A nanobody against SecB, mutation by mutation

The target is the preprotein translocase subunit SecB from a Candidatus Woesearchaeota archaeon, or possibly one domain of it: MPIIGHQITKILGKRGEPEKNLKINANVELKDVRKHDVFIAGDKKPSLDFEFEFTIKYGETAGGININGILFYTGDKAELDKLDKMWKKDKKLEPDMVIGVLNRAMELGYIESIPLSERLRLPPPMRLPHFVKEENQKK

The starting binder is a 115-residue nanobody: EVQLVESGGGLVQAGESLRLSCAASGSDSVFLKMGWYRQPPGKQREGVAAINLFGGTEYAESVKGRFAISKANAKNTVYLQMNSLRPEDTAVYYCKVKELVLDYWGQGTQVTVSS

This is the structural model for those sequences.
Amino acid sequence: MPIIGHQITKILGKRGEPEKNLKINANVELKDVRKHDVFIAGDKKPSLDFEFEFTIKYGETAGGININGILFYTGDKAELDKLDKMWKKDKKLEPDMVIGVLNRAMELGYIESIPLSERLRLPPPMRLPHFVKEENQKK
Amino acid sequence: EVQLVESGGGLVQAGESLRLSCAASGSDSVFLKMGWYRQPPGKQREGVAAINLFGGTEYAESVKGRFAISKANAKNTVYLQMNSLRPEDTAVYYCKVKELVLDYWGQGTQVTVSS
């Protein structure tokens, strides 16, 4: 897995006007891709930086969460140069890379959003396991 | 090289339904958002409905409760079910998809609702 690190750059949450029948919508966007040398454990490594934004929207007025971050994707310098050139020319990436980047961004976004939703007294942004009561009408 | 093919437009009477579809070719792309815009005669293009990668939907107030956006199990086709159509819904309807940072637009399909 060539993603070797990340940096969360913004965490924003707000609570607004309560709503009935609250819809919770998650979203992820890729903001930019840049070639960059990063320091990880003291070593300088070539990186392709993926800037992302993850958002949770609570209905129209009830609140929202925004998480921005950067994923550090490393590889051979020649490979990263080729990928950077392809991005600059066509704004395209290899599908497996896109899936990996989006999955990691989504994972980090949810990790940051769950405790923030509780602090704002908003529902968790995804279903959590819970016990349910069986209905009394059997047979 | 994303190509969008819209279909399902036409002429209908008020109160009837139409289903628009938009197939996105160019194959291996991941689309973060897919949606529909419309341009009524003599007016500016306006958003109608959108669906994101997570299945979250957004609707313009004027169509809420009447229109439903959905995606096929194959992730490159988006649908707009338009119920209880009104003459005010008459417009050219455009499909829009967002790959990564680039937006792609369809050529549009005419929807005409007679009173």

The site combines a stretch of target strand from N25 to D32, helix residues such as W87, V98, L102 and M106, and loop residues including K91, K92 and L93. The binder's CDR2 lies along the strand, CDR1 touches E29, V98 and L102, and CDR3 sits against W87 and the loop. Numbering runs sequentially along each chain, with no antibody scheme.

All structures and binding effects here are computed guesses, and none is measured. Each mutant is made from the best design so far, the reference, and compared with it.

We begin with L to H at binder position 100, in CDR3, and the predicted outcome is a loss. The leucine rests against target L30, W87, L93 and V98, while the histidine mutant has no reliable pose. A short, polar ring may suit this greasy patch poorly.

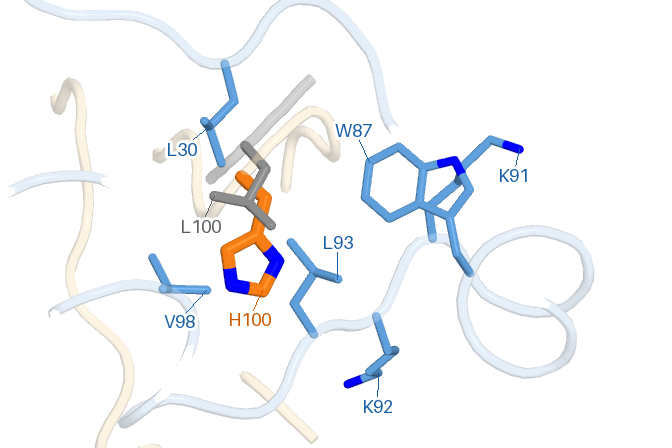
L to H at 100 near target L30, W87 and L93, with the old side chain gray, the new one orange and target residues blue. Only one of the repeated predictions is pictured each time, with dashes for its possible hydrogen bonds; the discussion ignores those that don't recur across predictions.

With S to D at position 29, in CDR1, the mutant is predicted to bind worse than the reference. The serine only grazes target K92. An acid might seem a natural partner for that lysine, but no dependable pose emerges, so the loss goes unexplained.

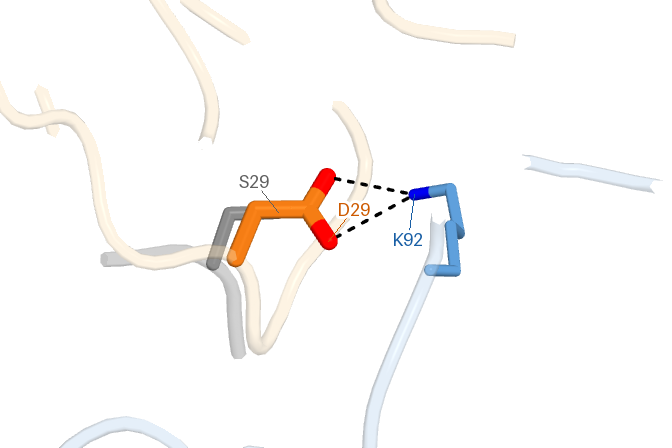
S to D at 29 near target K92.

With L to I at position 100 and L to F at position 102, both in CDR3, predicted binding comes out much weaker. The leucines touch the greasy patch and target K91, respectively, and the mutant cannot be placed with confidence. Either the earlier branching of isoleucine or the bulk of phenylalanine could be responsible.

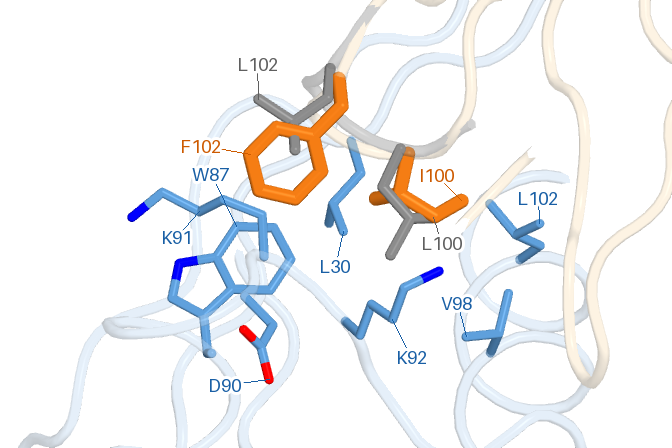
L to I at 100 and L to F at 102, laid onto the earlier pose, near target L30, W87 and K91.

V to W at position 101, in CDR3, is predicted to be strongly unfavorable. The valine lies against target W87 and K91, and with tryptophan the pose becomes uncertain. The large ring system probably lacks room.

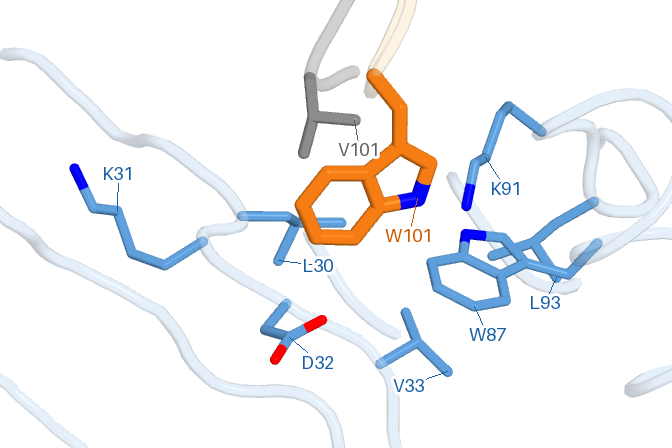
V to W at 101 near target K31, W87 and K91.

For V to I at position 30, in CDR1, together with L to Q at position 100, the predicted outcome is a gain. Where the valine touches target V98, the larger isoleucine reaches P95 and I99. The glutamine gives up L30, W87 and L93 as packing partners, keeps V98, leans on K92 and hydrogen-bonds to the L93 backbone. Nearby, binder V101 picks up target L30. Better helix packing and the new bond may both help, but we cannot divide the credit. Both mutations enter the reference.

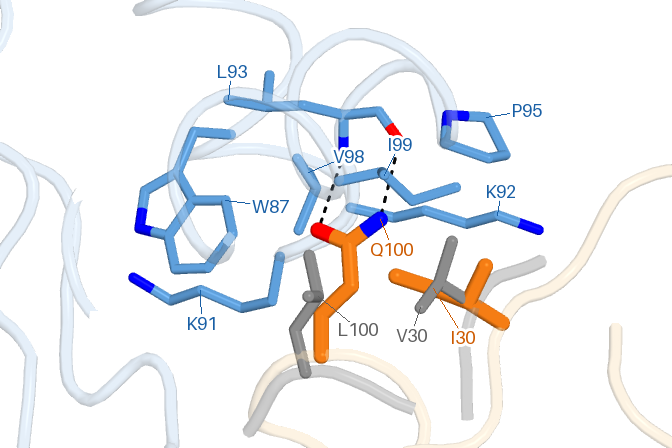
V to I at 30 and L to Q at 100 near target K92, L93, P95 and I99.

With F to M at position 54, in CDR2, the mutant is predicted to bind better. Methionine keeps the phenylalanine's contacts with target N27, V28 and M106 and adds A26 and Y110. The backbones of binder residues 53 and 54 now hydrogen-bond to target N27, although binder N52 loses its bond to A26. A flexible side chain plausibly lets the loop settle against the strand. This mutant becomes the reference.

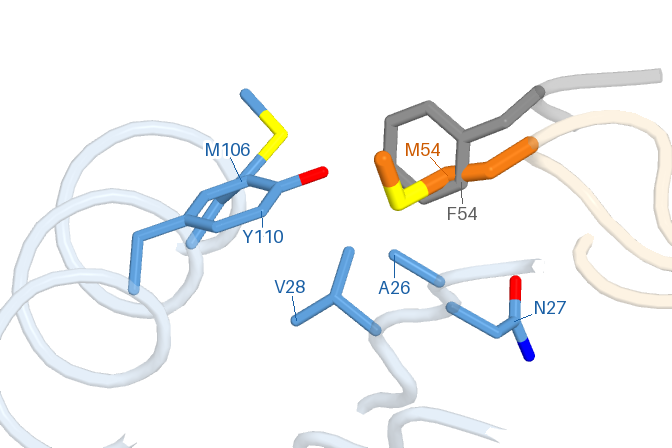
F to M at 54 near target N27, V28, M106 and Y110.

With N to S at position 52, also in CDR2, predicted binding comes out weaker. Both side chains touch target N27, but binder L53 loses its backbone bond there and binder M54 leaves V28. The asparagine may help hold its neighbors in place.

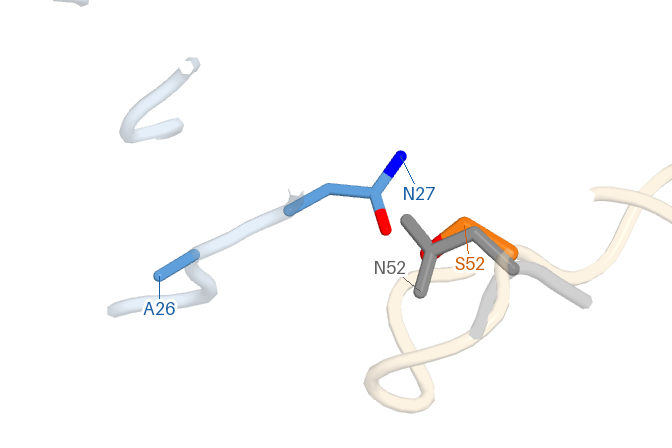
N to S at 52 near target A26 and N27.

Q to G at position 100 is predicted to be very unfavorable. Glycine has no side chain to lean on target K92 or bond to L93, and no trustworthy pose remains. The glutamine appears to anchor CDR3.

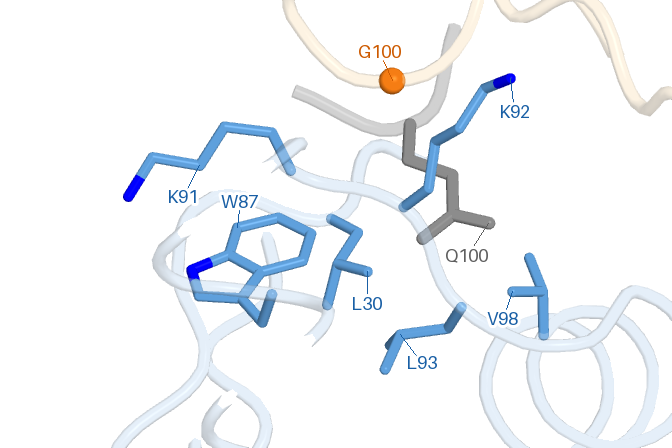
Q to G at 100 near target K92 and L93.

For D to L at position 28, in CDR1, with Q to D at position 100, the predicted outcome is a large loss. The original aspartate only brushes target P95, and the mutant's pose is unresolved. At 100, aspartate is shorter than glutamine and cannot donate a hydrogen bond to a backbone carbonyl. That is a plausible cause, though the leucine may contribute.

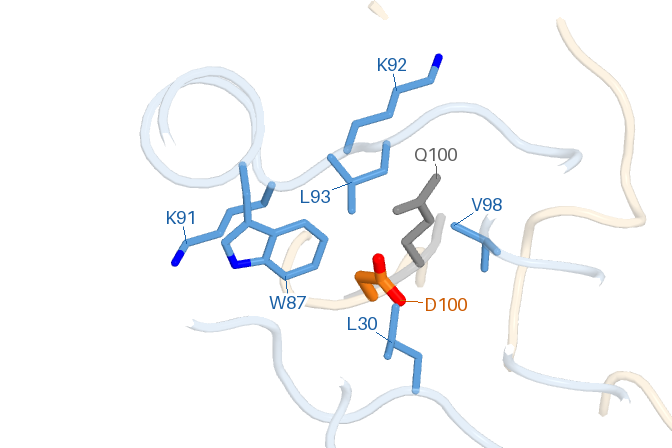
Q to D at 100, laid onto the earlier pose, near target K92 and L93.

With L to W at position 53, in CDR2, and V to I at position 101, the mutant is predicted to bind about equally well. The tryptophan packs against target V28 and L102, but the backbone bond to N27 is gone. The isoleucine touches L30, K31, W87 and K91, just as the valine does. New packing may offset the lost bond. Neither mutation is kept.

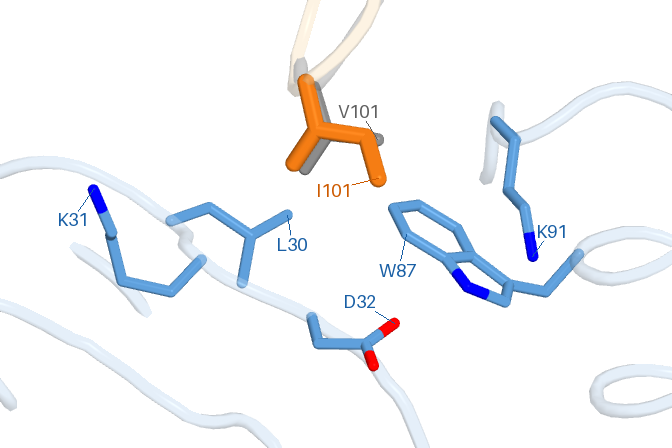
V to I at 101 near target L30, K31, W87 and K91.

With L to M at position 32, in CDR1, predicted binding comes out stronger. The leucine touches target E29 and L30, and methionine holds both while also reaching the target's L102. Its longer, unbranched chain seems to span the gap between strand and helix. The reference now carries M32.

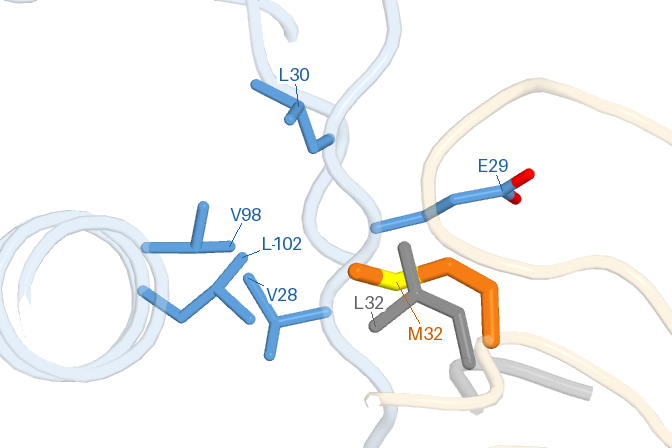
L to M at 32 near target E29, L30 and L102.

L to H at position 53 is predicted to be unfavorable. The leucine's backbone bonds to target N27, whereas histidine hardly meets that residue. Binder M54 also loses its bond to N27 and its contact with V28. Unlike tryptophan, histidine brings no new packing, which may be why it fares worse.

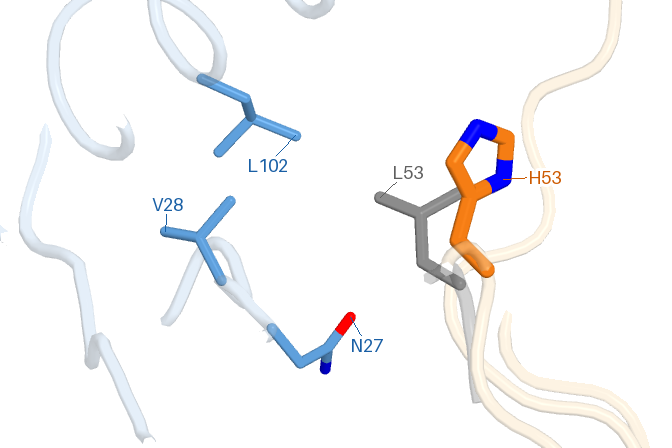
L to H at 53 near target N27, V28 and L102.

For M to R at position 32, the predicted outcome is a large loss. Arginine still touches target E29 and L102, but leaves L30 and forms no salt bridge with E29. Binder I30 also slips off P95 and V98, and binder M54 loses its bond to N27. A charge in this partly greasy spot probably disturbs the surrounding fit.

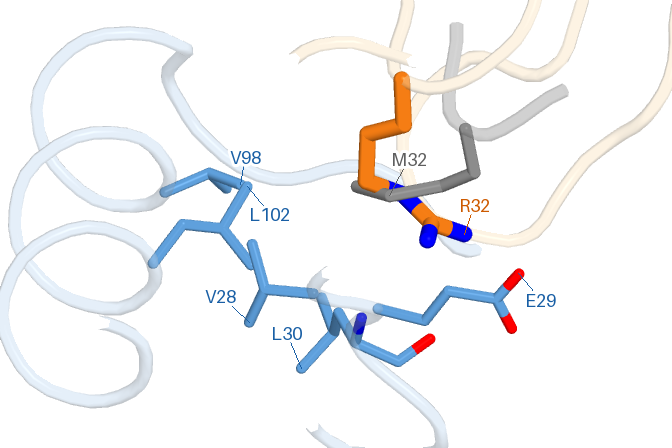
M to R at 32 near target E29, L30 and L102.

With G to Q at position 56, in CDR2, and K to E at position 98, in CDR3, the mutant is predicted to bind far worse. Both original residues make only glancing contact, with target N25 and E29 respectively. The glutamine packs against N25 and bonds to the A26 backbone, but the glutamate sits close to the like charge of E29, and binder M32 loses its contact there. Repulsion is a likely culprit, although replacing the glycine could also strain CDR2.

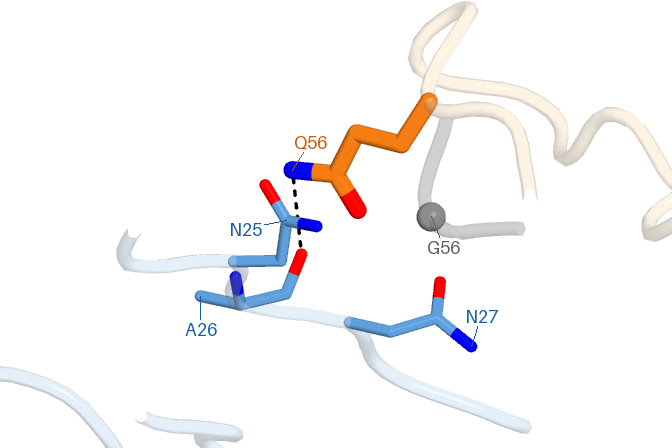
G to Q at 56 near target N25, A26 and N27.

With Q to E at position 100, predicted binding comes out much weaker. Glutamate packs against target L30, W87 and K92, but the bond to the L93 backbone disappears. Since the two side chains are nearly identical in shape, the likely costs are the missing hydrogen-bond donor and a charge pressed against nonpolar residues.

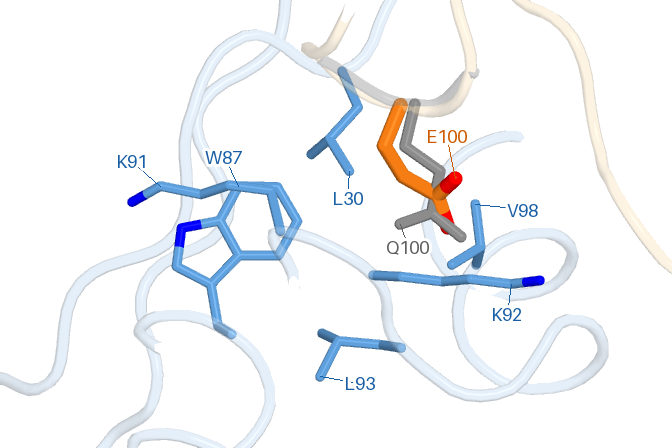
Q to E at 100 near target L30, W87, K92 and L93.

L to Y at binder position 102 is predicted to be unfavorable. Both residues lie against target K91, so the contacts do not explain the difference.

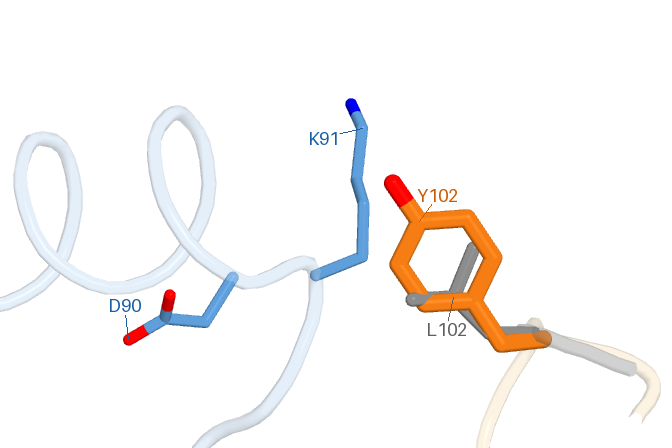
L to Y at 102 near target D90 and K91.

For E to K at position 99, in CDR3, with Q to Y at position 100, the predicted outcome is a wash. The glutamate's salt bridge to target K92 is lost, and the lysine finds no steady partner. Tyrosine trades the bond to L93 for packing against L30, W87, L93 and V98, the starting leucine's patch. Binder K98 also pairs with target E29, though it nears the like charge of K31. Gains and losses may cancel, and the reference stands.

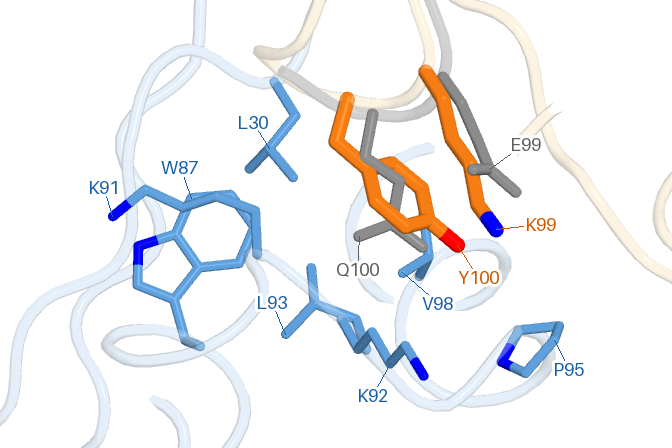
E to K at 99 and Q to Y at 100 near target W87, K92, L93 and V98.

The best design overall carries V to I at position 30, L to M at 32, F to M at 54 and L to Q at 100. Its modelled interface is confident, and it is predicted to bind far better than the start.

Its sequence is: EVQLVESGGGLVQAGESLRLSCAASGSDSIFMKMGWYRQPPGKQREGVAAINLMGGTEYAESVKGRFAISKANAKNTVYLQMNSLRPEDTAVYYCKVKEQVLDYWGQGTQVTVSS

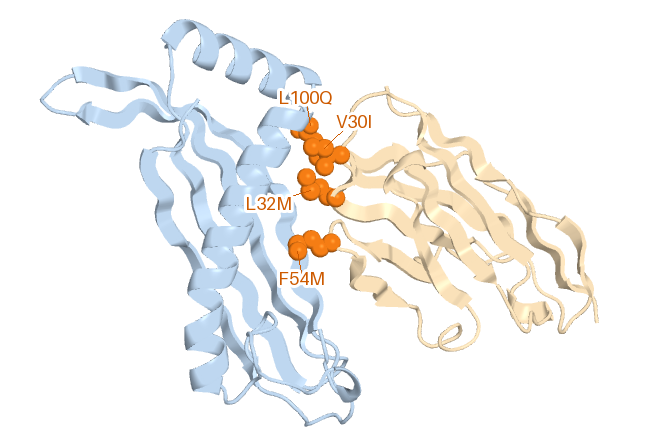
The final complex, with the target pale blue, the binder pale orange and the side chains that differ from the start as orange spheres.

What does this target want? In CDR1 and CDR2, the predictions favor nonpolar side chains with reach: methionine at 32 between target L30 and L102, methionine at 54 between the strand and M106, and isoleucine at 30 against P95, V98 and I99, though that one is tested only in a pair. They also favor keeping binder N52 and L53, which go with the backbone bonds to target N27.

In CDR3, they favor an uncharged residue at 100, either glutamine bonding to the L93 backbone or leucine or tyrosine covering the patch around W87. Position 101 suits a compact aliphatic side chain, and leucine remains the choice at 102. Binder E99 and framework K64 supply salt bridges to target K92 and E60.

The predictions argue against glycine, histidine or an acid at 100, tryptophan at 101, tyrosine at 102, arginine at 32, aspartate at 29, serine at 52, histidine at 53 and, less certainly, an acid at 98 facing target E29.